The target was acyl carrier protein from Nitrobacter winogradskyi.

Target sequence: MSEIGERVKKIVVEHLGVEPEKVVDSASFIDDLGADSLDTVELVMAFEEEFGCEIPDDAAETILTVGDATKFLEKNAKS

Starting nanobody, numbered sequentially along the chain: DVQLQASGGGSVQAGGSLRLSCVASQNISSSYAFGWYRQVPGSQRERVALIYRKLARVAGSVEGRFTISRDNAKNSIYLQMNNLKPEDSAVYYCRADRGSTYWGQGTQVTVSS

Co-folded model of the target and the binder:
């Protein structure tokens, strides 16, 4: 797992309160990790703060899995 | 600091509507996240709705009944509450986040059956 992927995993565990073993690239935030729609907004904010980048609204709507988030952030993160 | 002033609460019959307003003391920008939370005595505050830029979401228990919106020109955040139920009775708080968290004073919503 990449450094960015590990940081994404930590954020997801902290915000959703899920077991780290469940936070795999294919895991859906809503379907697999129990996020509700409010959690998805909070995750976007947490990712922006951690990685120093903006996640545009249209990109945020396409980030459905942990892997989706990691790929976006690997491409766009400033730190 | 941002000061938040919540209003619009009151008493209403089940099936009725209310609109909560939250006015910020200074110009709100897209970098602020806003939310509405509610609390009944003896419980923790629960999230009802969040808005961050154009991402507007509500809790599953109020989906289809509540809508969060904002008007940056008026420095205001709104919660439109339709088809109210007795279980929606609570003190409602607005919240703003930008590095720090700011809470408004609560406004009571009471829904009678």
């Amino acid at each position: 797992m990449s450094e960015i992927g590990e940081r994404v995993k930590k954020i997801v565990v902290e915000h959703l309160g899920v077991e780290p073993e469940k936070v795999v690239d294919s895991a859906s935030f809503i379907d697999d990790l129990g996020a509700d729609s409010l959690d998805t907004v909070e995750l976007v904010m947490a990712f922006e703060e951690e990685f120093g980048c903006e996640i545009p609204d249209d990109a945020a709507e396409t980030i459905l899995t942990v892997g989706d988030a990691t790929k976006f952030l690997e491409k766009n993160a400033k730190s | 600091d941002v000061q938040l002033q919540a209003s619009g609460g009151g008493s209403v019959q089940a099936g009725g509507s209310l609109r909560l307003s939250c006015v910020a003391s200074q110009n709100i920008s897209s970098s602020y996240a806003f939310g509405w939370y509610r609390q009944v005595p003896g419980s923790q505050r629960e999230r009802v709705a969040l808005i961050y830029r154009k991402l507007a979401r509500v809790a599953g228990s109020v989906e289809g009944r509540f809508t969060i919106s904002r008007d940056n020109a008026k420095n205001s955040i709104y919660l439109q509450m339709n088809n109210l139920k007795p279980e929606d009775s609570a003190v409602y708080y607005c919240r703003a986040d930008r590095g720090s968290t700011y809470w408004g004073q609560g406004t009571q919503v009471t829904v009678s059956s």

All structures and outcomes described here came from computation, and none was measured in the laboratory.

The first design put isoleucine in place of Ala56, in the binder's CDR2, and was disfavored by the calculation. Neither residue made a lasting contact with the target, but the neighboring Leu55 lost its packing against target Val44. The bulkier, branched side chain may have disturbed the loop while offering nothing in return.

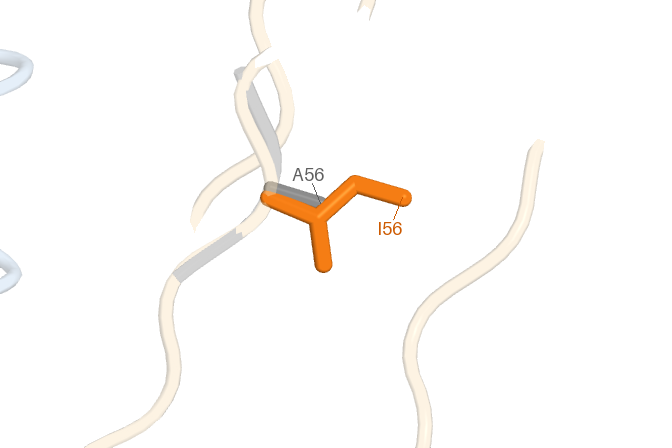
Isoleucine in place of Ala56, with the old side chain gray and the new one orange; target residues, blue in the close-ups, are too distant to appear here. These views use one predicted model apiece and draw its polar contacts as dashes; the description keeps to bonds found in a majority of the models.

Lysine in place of Leu55, also in CDR2, was strongly disfavored. The leucine had rested against target Val44, Asp57 and Ala60, whereas the lysine variant could not be placed reliably on the target. Despite the acidic residue nearby, this partly hydrophobic site probably had little tolerance for a charged side chain.

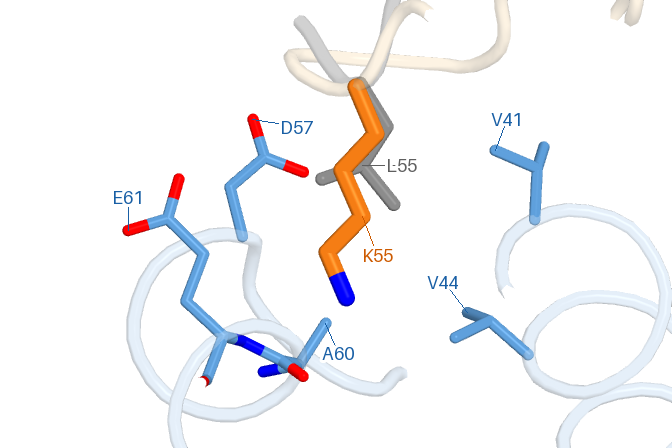
Lysine in place of Leu55, overlaid on the earlier design's pose, with target Val41, Val44, Asp57, Ala60 and Glu61.

With lysine in place of Arg53 in CDR2, the calculation showed no clear preference. The arginine had formed salt bridges with target Glu48, Glu54 and Asp57, packed against Glu54 and hydrogen-bonded to the backbone of Ile55. Lysine kept only the bridges to the glutamates, while binder Lys54 gained packing against Asp57. Retaining a positive charge in this acidic cluster appeared to be enough.

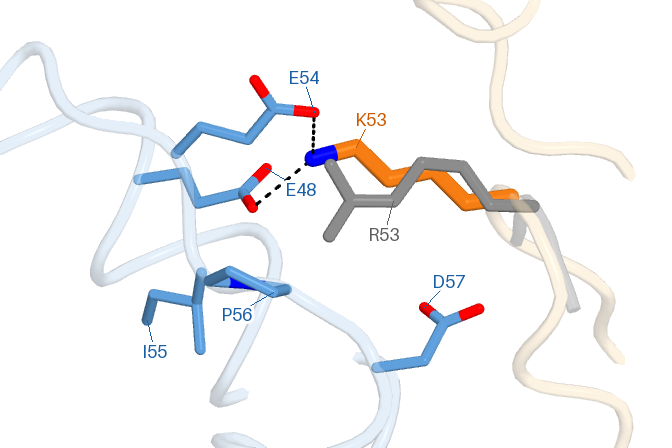
Lysine in place of Arg53, with target Glu48, Glu54, Ile55, Pro56 and Asp57.

Arginine in place of Ala33, in CDR1, was likewise neither favored nor disfavored. Alanine had touched only target Met45; arginine also reached Val41 and Glu42 and formed a salt bridge with the latter. The cost of confining a flexible, charged side chain may have offset these additions.

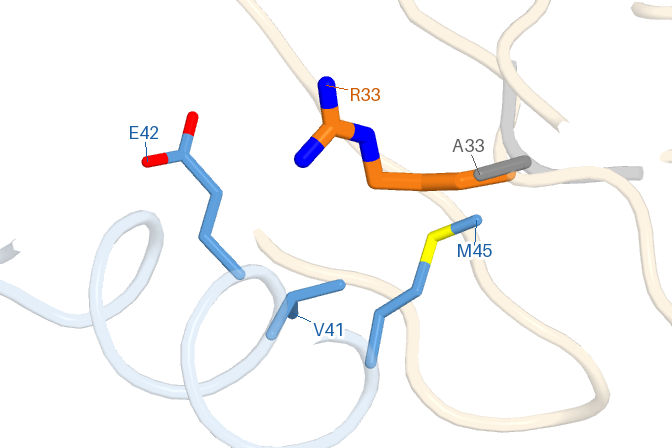
Arginine in place of Ala33, with target Val41, Glu42 and Met45.

The calculation disfavored lysine in place of Tyr52 in CDR2. Both residues packed against target Met45 and Glu48, and the tyrosine's hydrogen bond to Glu48 became a salt bridge. However, binder Arg53 lost its bond to the Ile55 backbone, and binder Leu55 moved from Val44 and Ala60 to Val41. The new charge apparently did not compensate for the disturbance along the loop.

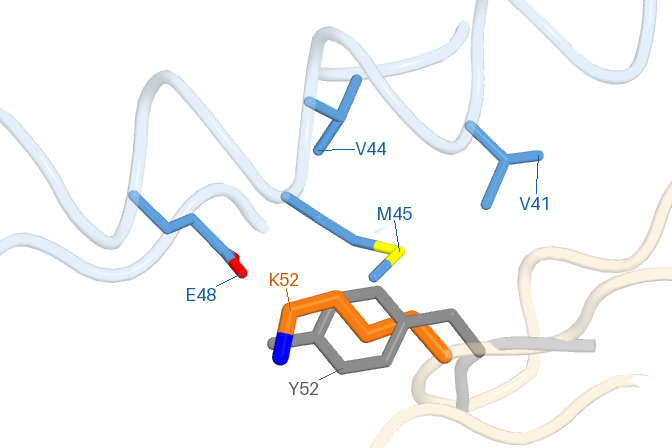
Lysine in place of Tyr52, with target Val41, Val44, Met45 and Glu48.

Methionine in place of Arg53 was also disfavored. No dependable pose emerged, so its contacts could not be compared with the arginine's. Methionine is long and flexible but cannot form salt bridges, which suggested that length alone was insufficient among target Glu48, Glu54 and Asp57.

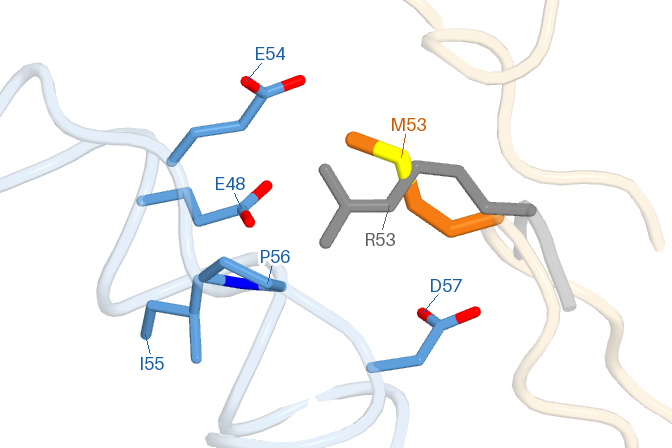
Methionine in place of Arg53, with target Glu48, Glu54, Ile55, Pro56 and Asp57.

Leucine in place of Tyr52 was favored, and this design replaced the starting nanobody as the running best. Leucine gave up the packing and hydrogen bond with target Glu48 and lay against Val44 and Met45. Binder Leu55 meanwhile left Asp57 and Ala60 and met Val41. A compact nonpolar side chain seemed to suit this hydrophobic face of the target helix better than either tyrosine or lysine.

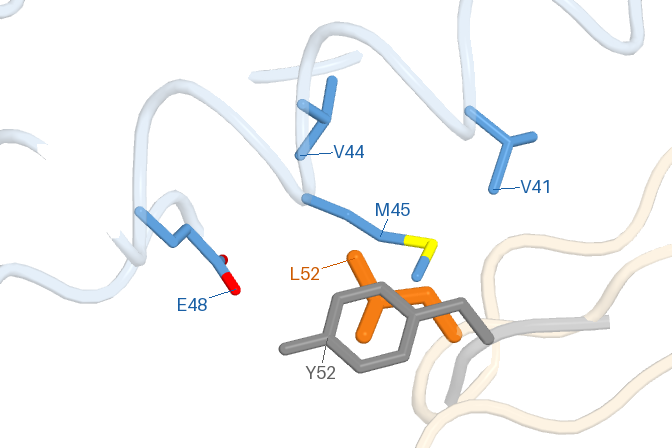
Leucine in place of Tyr52, with target Val41, Val44, Met45 and Glu48.

On the Leu52 background, phenylalanine in place of Leu55 made no appreciable difference. The ring preserved the leucine's contact with target Val41 and extended to Ala60 and Glu61. The site evidently had room for a larger uncharged residue, but the wider contact brought no predicted benefit, and leucine stayed.

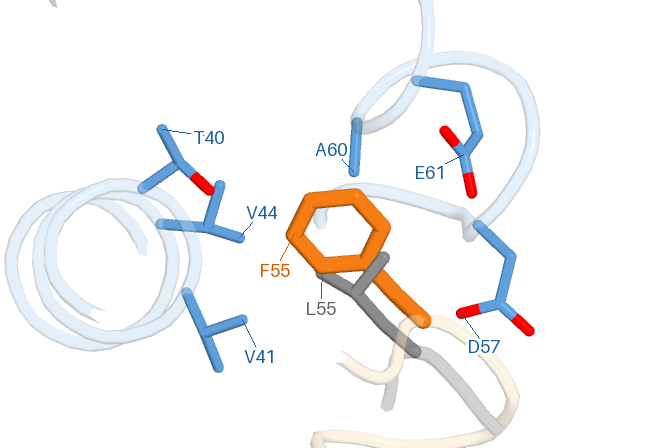
Phenylalanine in place of Leu55, with target Thr40, Val41, Val44, Asp57, Ala60 and Glu61.

The calculation favored tyrosine in place of Asp97, in CDR3, and the mutation joined Leu52 in the running best. Both residues packed against target Met45, but tyrosine added a hydrogen bond to Glu42, while the binder's framework residue Arg47 lost its packing on that glutamate. The gain plausibly came from removing a negative charge near an acidic surface, from giving the methionine an aromatic partner, or from both.

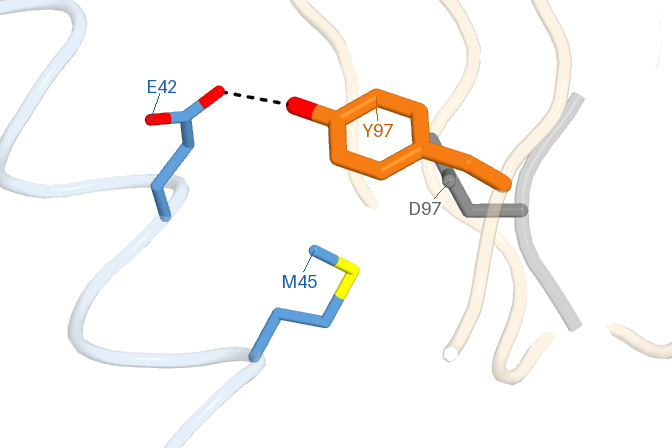
Tyrosine in place of Asp97, with target Glu42 and Met45.

Leucine in place of Ala33 was favored too, giving a running best with Leu33, Leu52 and Tyr97. Like alanine, leucine contacted only target Met45. Elsewhere on the binder, Arg47 packed against Glu42 again, Arg53 recovered a salt bridge with Asp57 that had lapsed, and Tyr97 gained a hydrogen bond to Glu49. Filling the space beside Met45 without adding a charge, as arginine had done, may have helped the interface settle.

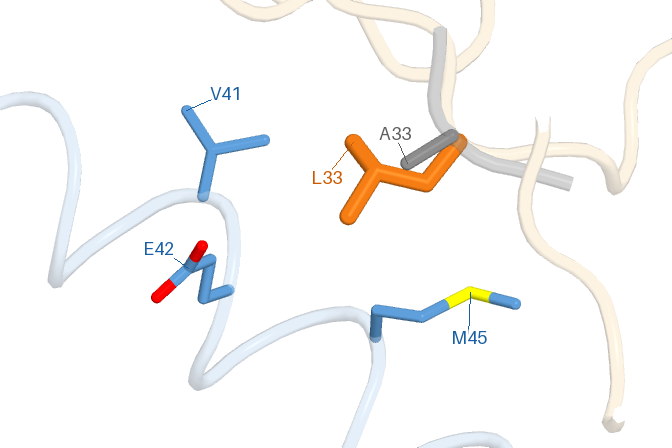
Leucine in place of Ala33, with target Val41, Glu42 and Met45.

Tyrosine in place of Leu55 came out about level with the running best. It kept the contact with target Val41, added packing against Ala60 and Glu61, hydrogen-bonded to Thr40 and made a backbone hydrogen bond to Asp57. Against this, binder Arg53 lost its bridge to Asp57, and Arg98 in CDR3 lost contact with Met45. The gains and losses may have canceled, and the mutation was not kept.

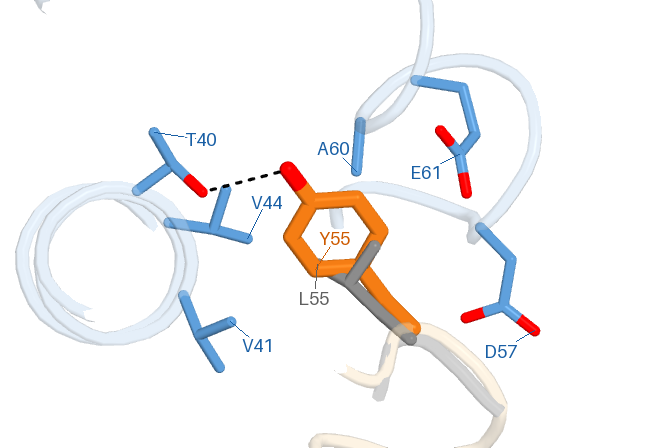
Tyrosine in place of Leu55, with target Thr40, Val41, Val44, Asp57, Ala60 and Glu61.

The calculation was indifferent to alanine in place of Gly99, in CDR3. Either residue hydrogen-bonded to target Glu49 through its backbone. Such a bond needs no side chain, which probably explained why an added methyl group mattered little.

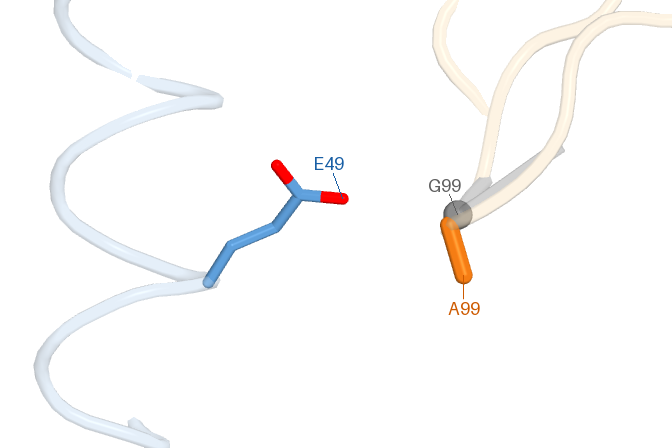
Alanine in place of Gly99, with target Glu49.

Tyrosine in place of Arg53 was disfavored. It packed against target Glu48 and Glu54 and hydrogen-bonded to Glu48, but the arginine's salt bridges and its bond to the Ile55 backbone were gone. Taken with the lysine and methionine designs, this pointed to positive charge as the main requirement here, one that a neutral hydrogen-bond donor could not meet.

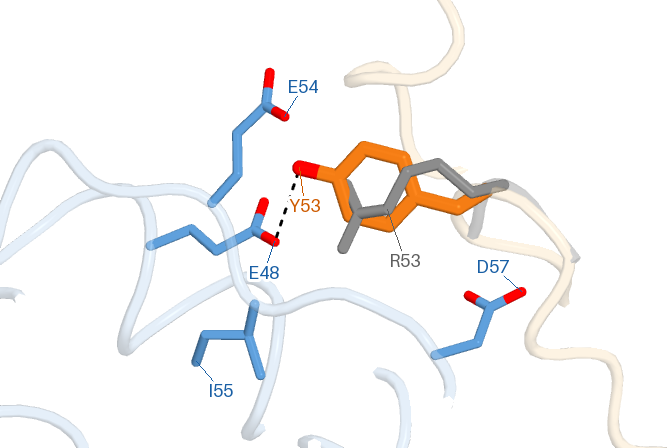
Tyrosine in place of Arg53, with target Glu48, Glu54, Ile55 and Asp57.

Tyrosine in place of Leu52, a return to the original residue, was disfavored as well. It retained the packing against target Val44 and Met45 and restored both packing and a hydrogen bond with Glu48. Yet binder Arg53 lost its bridge to Glu54, and Tyr97 lost its hydrogen bond and packing with Glu49. The larger ring may have gained its own contacts at the expense of others, and the preference for leucine held on this background too.

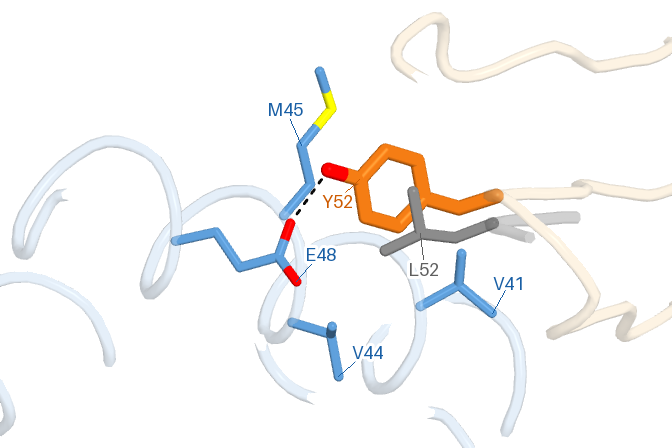
Tyrosine in place of Leu52, with target Val41, Val44, Met45 and Glu48.

Lysine in place of Arg57, in the binder's CDR2, left the outcome essentially unchanged. Both side chains lay against target Ser37 and Val41, but only arginine formed a salt bridge with Glu61. That bridge therefore seemed to contribute little.

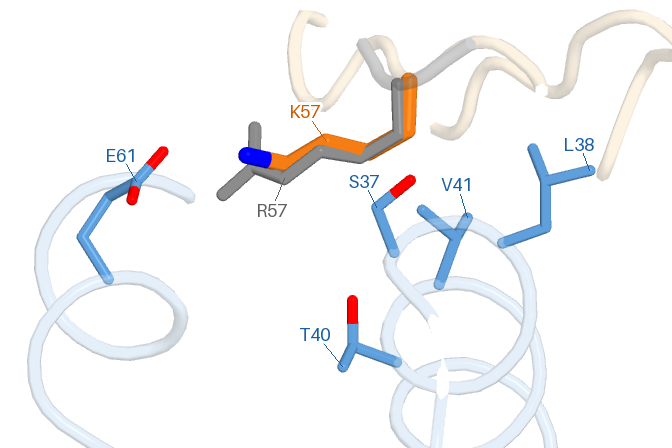
Lysine in place of Arg57, with target Ser37, Leu38, Thr40, Val41 and Glu61.

Isoleucine in place of Leu33 was neither favored nor disfavored by the calculation. It touched target Val41 and Glu42 as well as Met45, and binder Tyr97 exchanged its hydrogen bond to Glu49 for a hydrogen bond and packing with Glu42. Binder Arg47 lost its packing on Glu42, and Arg53 its bridge to Asp57. The two nonpolar isomers appeared to fill the site comparably, so leucine remained.

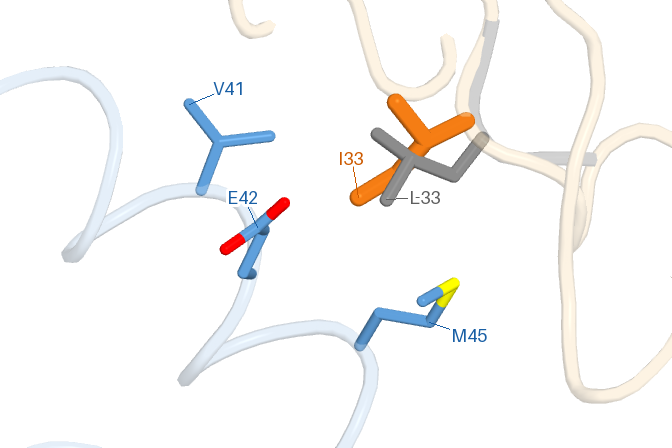
Isoleucine in place of Leu33, with target Val41, Glu42 and Met45.

The best design overall carried leucine in place of Ala33, leucine in place of Tyr52 and tyrosine in place of Asp97. The calculation strongly favored it over the starting nanobody, and its interface was predicted with confidence.

Final sequence: DVQLQASGGGSVQAGGSLRLSCVASQNISSSYLFGWYRQVPGSQRERVALILRKLARVAGSVEGRFTISRDNAKNSIYLQMNNLKPEDSAVYYCRAYRGSTYWGQGTQVTVSS

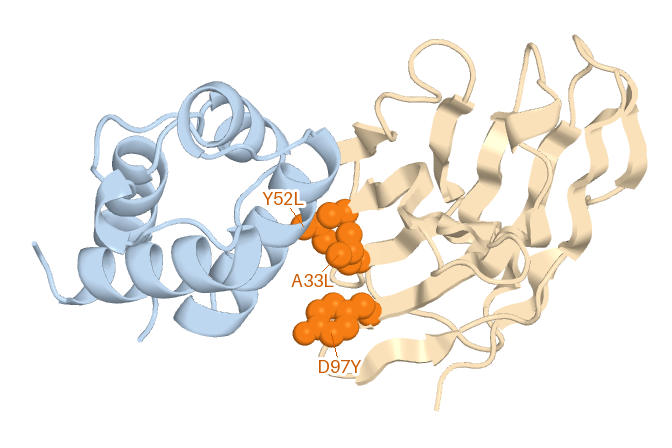
The whole final complex, with the target pale blue, the binder pale orange and the side chains that differ from the start as orange spheres.

Against this target, the predictions favored uncharged side chains over the helical patch of Val41, Val44 and Met45. On the binder, that meant leucine or isoleucine at position 33, leucine at 52 and tyrosine rather than aspartate at 97, while position 55 accepted leucine, phenylalanine or tyrosine. Position 53, facing the target's acidic cluster of Glu48, Glu54 and Asp57, called for arginine or lysine, and either also served at 57.

Other binder contacts supported the modeled interface but were never tested by mutation. Arg47 formed salt bridges with target Asp36, Asp39 and Glu42, Leu50 packed against Leu38, Val41 and Glu42, and Arg98 against Met45. The backbones of Lys54 and Val58 bonded to target Asp57 and Ser37, respectively.

The changes to avoid, by these predictions, were lysine at binder position 55, lysine or tyrosine at 52, loss of the positive charge at 53 and isoleucine at 56. Although the target was acidic, adding positive charge over its hydrophobic patch never helped, and extra contacts alone did not ensure a favored design.